User: Which surface of the small ribosomal subunit protein bS20 does this minibinder cover?

Target: MASHKSAIKQNRKDLKRRERNRTHRSALRSAVKKVRVALQSGKPAEAESLLKQAISSLDRKASKGVIHRNAAARTKSRLTRQVRKLPAGTAAS

Starting binder: MSEEEKIEFMKLKSEIMNLRTKIKKILAQEEKSEEDLEEAEKYYKKAEKVLAKLDEMEDLENFFEIDDLDDIVDDLYWMIEDVKEELAQ

Model: It covers a helical, arginine-rich face of this bacterial protein, including R25, R29, R36, R74 and R78, plus the loop from G65 to H68. The binder faces it mainly with its second and third helices. All structures and binding effects here are computed, and would need experiments to confirm them.

User: Binder F63 rests against target R36 and Q82. Any binding benefit from F63E?

Model: No predicted benefit or harm, so the starting design remains the parent, the best design so far. E63 forms a salt bridge with target R36 and a hydrogen bond with Q82. The binder shifts and its E58 loses a bridge to R36, so gains and losses may cancel.

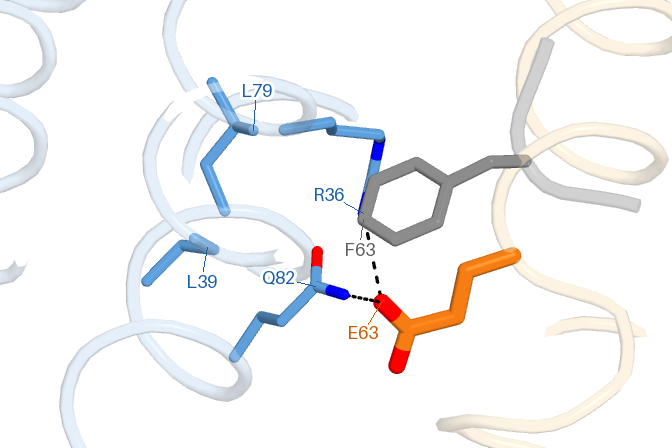
F63E near target R36 and Q82, with the old side chain gray, the new one orange and target residues blue. Throughout, dashed lines are the polar contacts of just the one model drawn; the text follows the consensus of the predictions, so the two can differ.

User: Binder D70 forms salt bridges with target R74 and R78. Will D70K let the binder engage more strongly?

Model: No, far less strongly in the prediction, and no reliable bound arrangement emerges. Lysine puts a positive charge beside two arginines, which probably repel it.

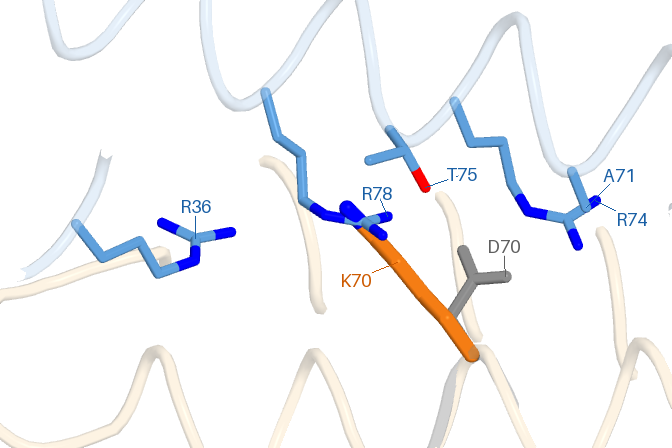
D70K overlaid on the parent's pose, near target R74 and R78.

User: Binder Y44 only grazes target H68, N70 and R74. Does Y44F+D70E, which also edits that bridging aspartate, reduce the binder's hold?

Model: No, the predicted hold becomes firmer, and this becomes the parent. F44 lies against target H68, while E70 keeps both bridges and packs against both arginines. Losing the hydroxyl or lengthening the acid could each help, but this step doesn't separate them.

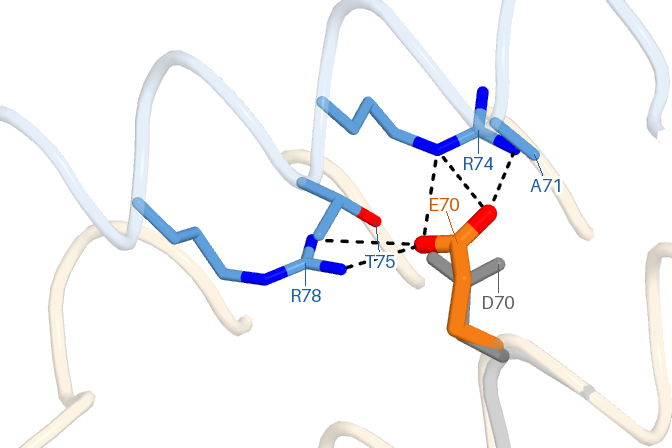
D70E beside target A71, R74 and R78.

User: Binder D55 bridges to target R78, and E70 to R74 and R78. What would you expect from D55E+E70D?

Model: Expect much weaker binding, with no dependable pose. Both charges are preserved, so reach probably matters. The starting design accommodates D70, which casts suspicion on D55E without isolating it.

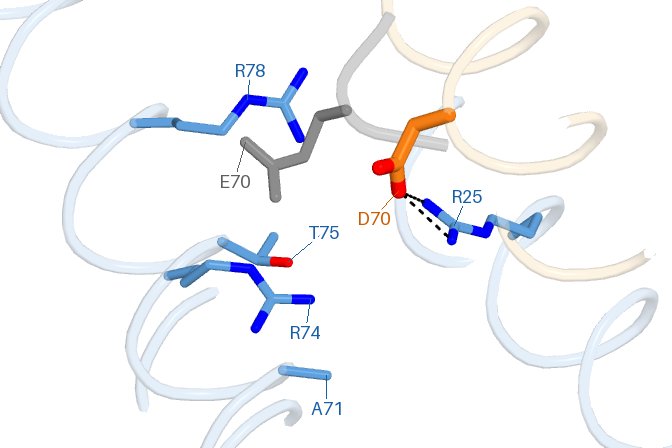
E70D beside target R74, T75 and R78.

User: Binder E58, in a loop, bridges to target R36 and R78 and touches Q82. If I introduce E58L, does binding go down?

Model: No, predicted binding holds steady, and the parent stays. Leucine gives up the bridges but still touches target R78 and Q82. The binder shifts, and new packing by its F63 and F64 may compensate.

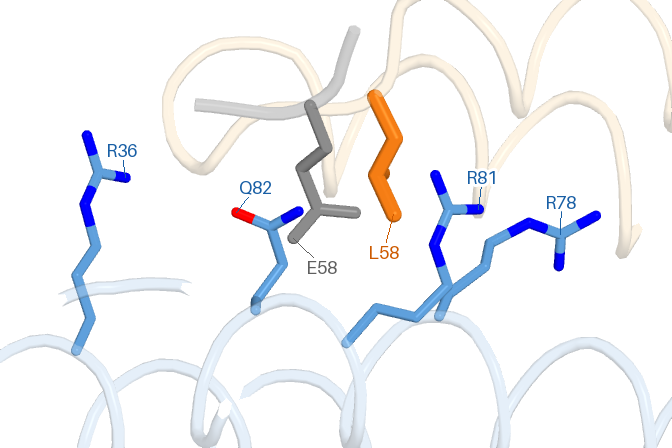
E58L among target R36, R78 and Q82.

User: Binder E48 pairs with target R74 and hydrogen-bonds to N70, while binder D74 touches target I67 and bonds to the H68 backbone. Any benefit from E48M+D74I?

Model: None. It's a large predicted liability, leaving no trustworthy pose. Hydrophobic side chains probably cannot replace those polar links, though either edit could be responsible.

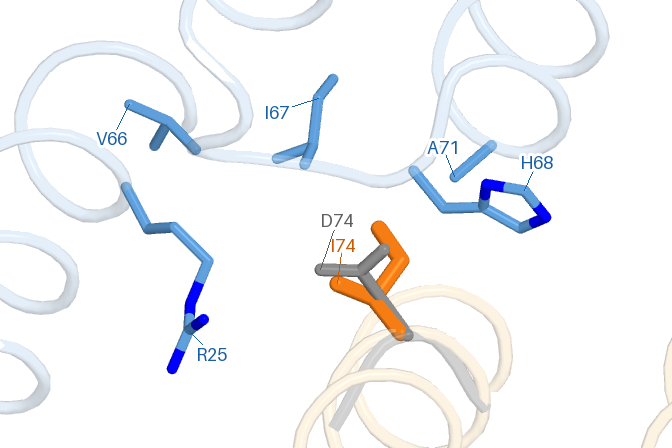
D74I overlaid on the parent's pose, near target I67, H68 and A71.

User: Binder D71 bridges to target R29. Will D71G let the binder engage more strongly?

Model: Yes, more strongly as modelled, and the edit is carried forward. G71 only skims target N21 and R25, but the binder's loop gains links to target R81, Q82 and K85. Removing the side chain may let the binder settle differently, though the contacts don't clearly explain the gain.

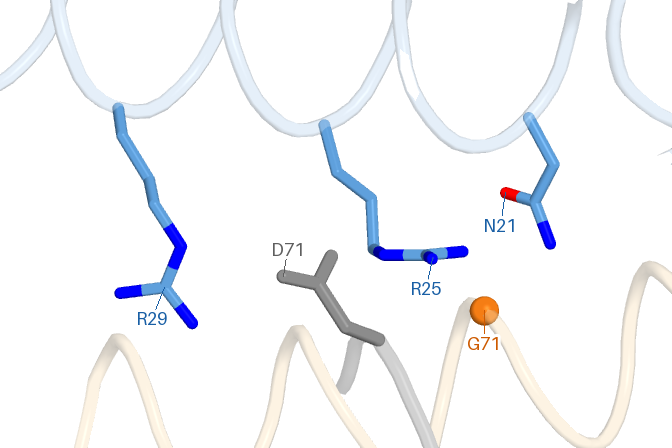
D71G near target N21, R25 and R29.

User: Binder L51 leans on target R74, and binder F64 on target R29 and V32. Does L51V+F64Y reduce the hold?

Model: Yes, the computed hold is greatly reduced. The binder shifts, V51 hardly reaches target R74, and Y64 lies against target Q40. Shorter reach or the added hydroxyl may disturb the fit.

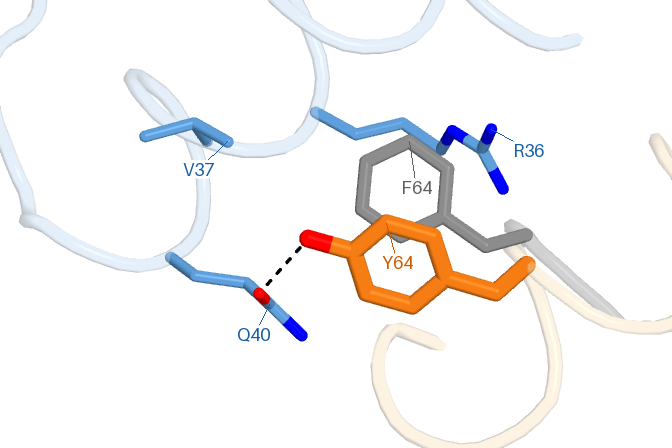
F64Y near target R36, V37 and Q40, with the old binder overlaid on the new pose.

User: Binder E58 now contacts target R78, R81 and K85, and binder L60 contacts target R36, Q82 and L86. What would you expect from E58W+L60V?

Model: Expect far weaker binding, with the binder's placement uncertain. A bulky ring replacing a salt bridge, together with a shorter, branched neighbor, may unsettle the loop.

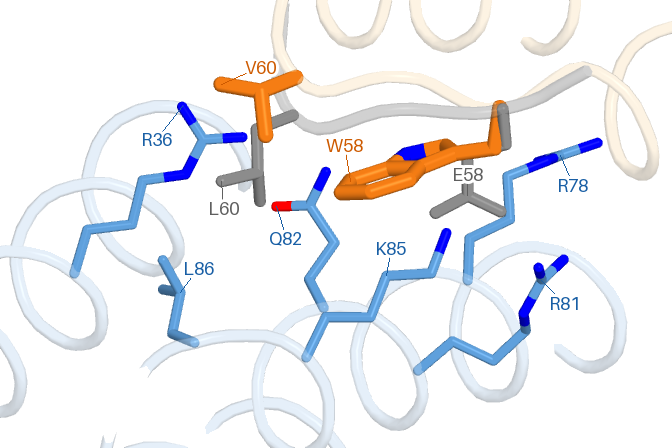
E58W+L60V overlaid on the parent's pose, near target R78, R81, Q82 and L86.

User: Binder F63 nestles against target V32, R78, L79 and Q82. If I introduce E58P+F63W, again replacing that loop glutamate, does binding go down?

Model: Yes, predicted binding drops. P58 makes no lasting contact, and W63 meets target R36, R78 and Q82 but leaves V32 and L79. The loop also loses backbone hydrogen bonds, perhaps through proline's rigidity or tryptophan's bulk.

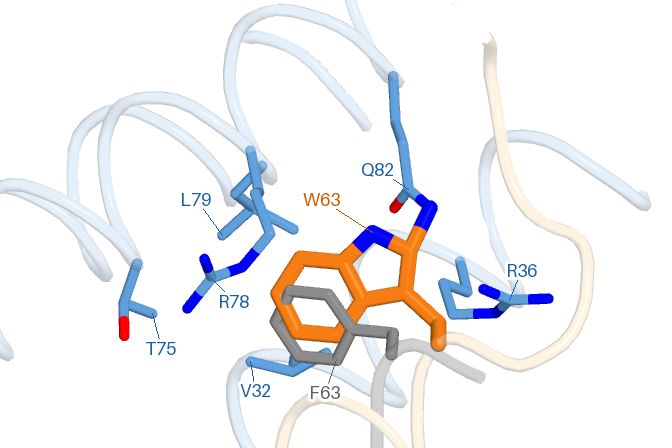
F63W among target V32, R36, R78, L79 and Q82.

User: Binder A52 has no stable target contact, and F63 still occupies that patch. Any benefit from A52D+F63E?

Model: Yes, a predicted benefit, making this the parent. D52 just brushes target R74, while E63 bridges to target R36 and hydrogen-bonds to Q40. The pose shifts, bringing binder F64 against those same two residues. F63E alone is neutral in the starting design, so the gain may depend on D52 or on the edits inherited since.

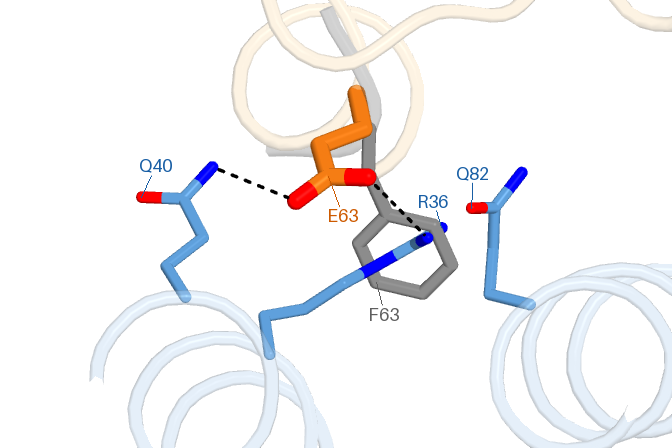
F63E near target R36 and Q40, with the old binder overlaid on the new pose.

User: Binder M79 makes no persistent contact. Will M79Q strengthen engagement?

Model: No, it's predicted to engage about as strongly, so the parent stays. Q79 also stays clear of the target, which probably explains why.

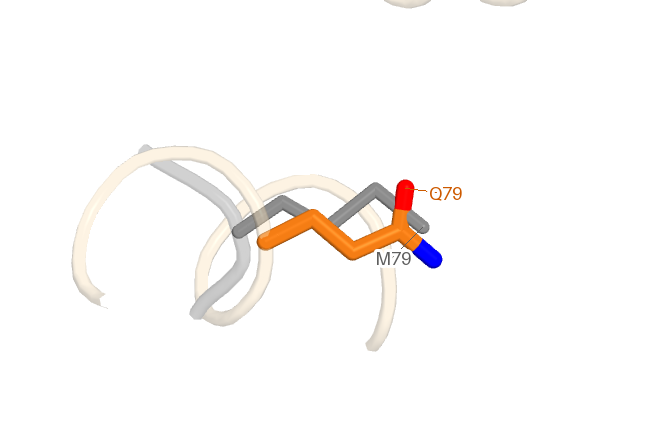
M79Q, with no target residue close enough to draw.

User: Binder L51 still rests on target R74. Does L51F reduce the hold?

Model: Yes, the modelled hold is reduced, although F51 touches both target R74 and R78. The contacts don't explain this. Together with the valine step, it hints that leucine's size suits this spot.

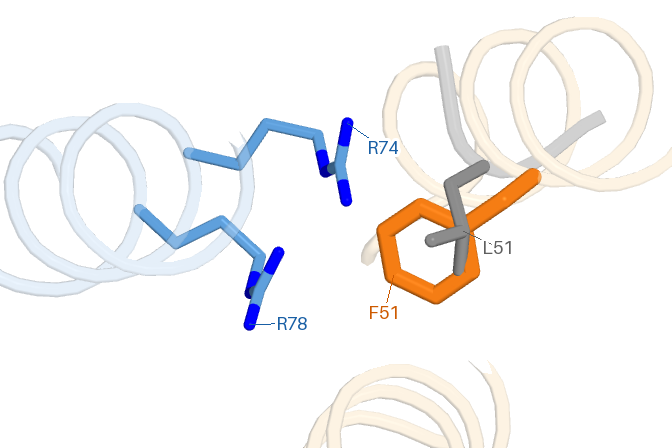
L51F beside target R74 and R78.

User: Binder L60 now only grazes target Q40. What would you expect from L60K?

Model: Expect roughly unchanged binding, so the edit isn't kept. K60 has a backbone hydrogen bond with target Q40, which suggests that the side chain matters little in this pose.

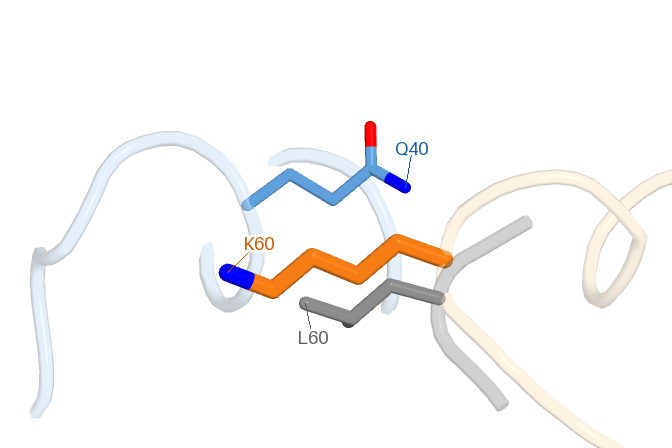
L60K near target Q40.

User: Binder D74 bonds to the backbone of target H68 and touches A71. If I introduce D74S, does binding go down?

Model: Yes, it drops sharply in the prediction. S74 loses that bond and scarcely reaches target R25 and A71. This single edit suggests that aspartate's reach and charge matter here, consistent with the step containing D74I.

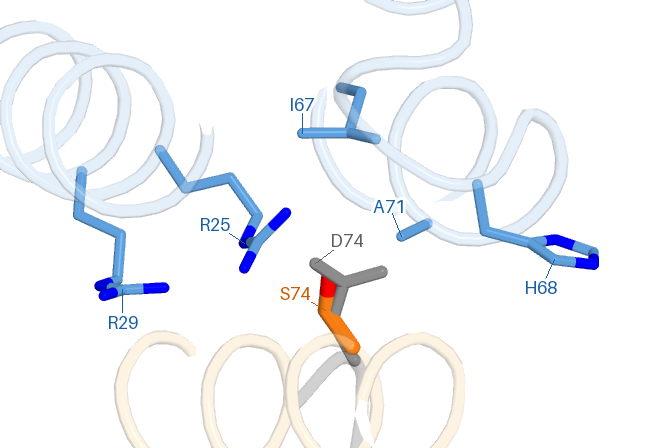
D74S near target R25, H68 and A71.

User: Binder W78 lies against target R25 and G65 to I67, bonding to the V66 backbone, while binder L60 skims target Q40. Any benefit from L60F+W78F?

Model: No benefit and no harm is predicted, so the parent stays. F60 has no steady contact, and F78 keeps the packing without the hydrogen bond. An aromatic face may be enough there.

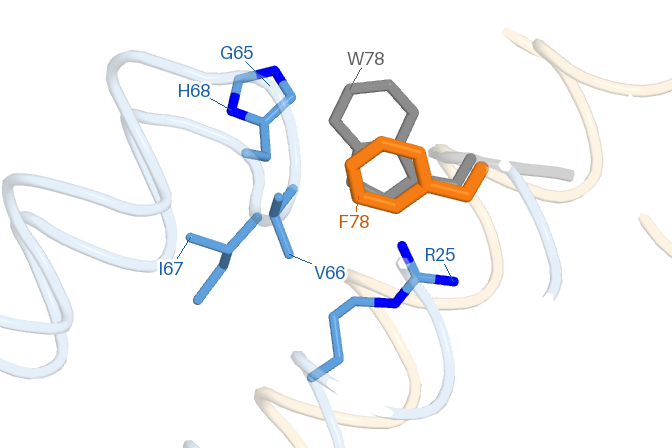
W78F against target R25, G65, V66 and I67.

User: Which design is best overall?

Model: The one carrying Y44F+A52D+F63E+D70E+D71G, which is predicted to bind far better than the start.

Final binder: MSEEEKIEFMKLKSEIMNLRTKIKKILAQEEKSEEDLEEAEKYFKKAEKVLDKLDEMEDLENEFEIDDLEGIVDDLYWMIEDVKEELAQ

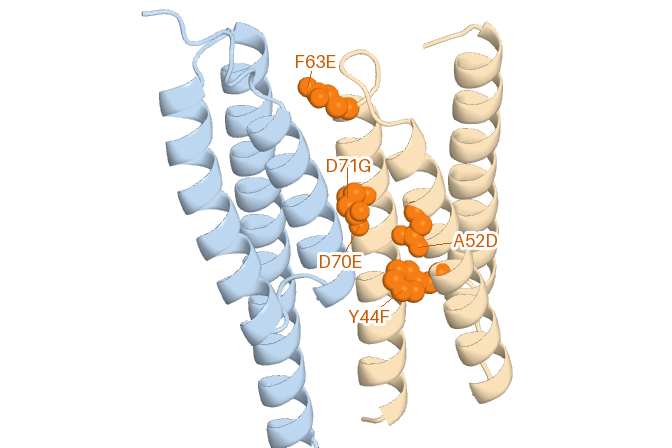
The final complex, with the target pale blue, the binder pale orange and side chains that differ from the start as orange spheres.

User: What does this target want from a binder?

Model: The predictions favor well-placed acids. The clearest cases are binder D74, bonded to the target's H68 backbone, and an acid at binder position 70, glutamate in the best design, bridging target R74 and R78. Binder E48 and D55 also meet those arginines, though neither is edited alone, and binder E58, E63 and D67 gather around target R36. Not every acid is needed, since binder position 71 does better as glycine.

For packing, the predictions favor binder F44 on target H68, binder L51 on target R74, binder F64 along target K33 to Q40, and an aromatic ring at binder position 78 against the target loop. Binder positions 60 and 79 look tolerant in the final pose.

They disfavor lysine at binder position 70, serine at 74 and phenylalanine at 51. The pairs D55E+E70D, E48M+D74I, L51V+F64Y, E58W+L60V and E58P+F63W also weaken predicted binding, so even conservative swaps need care on this surface.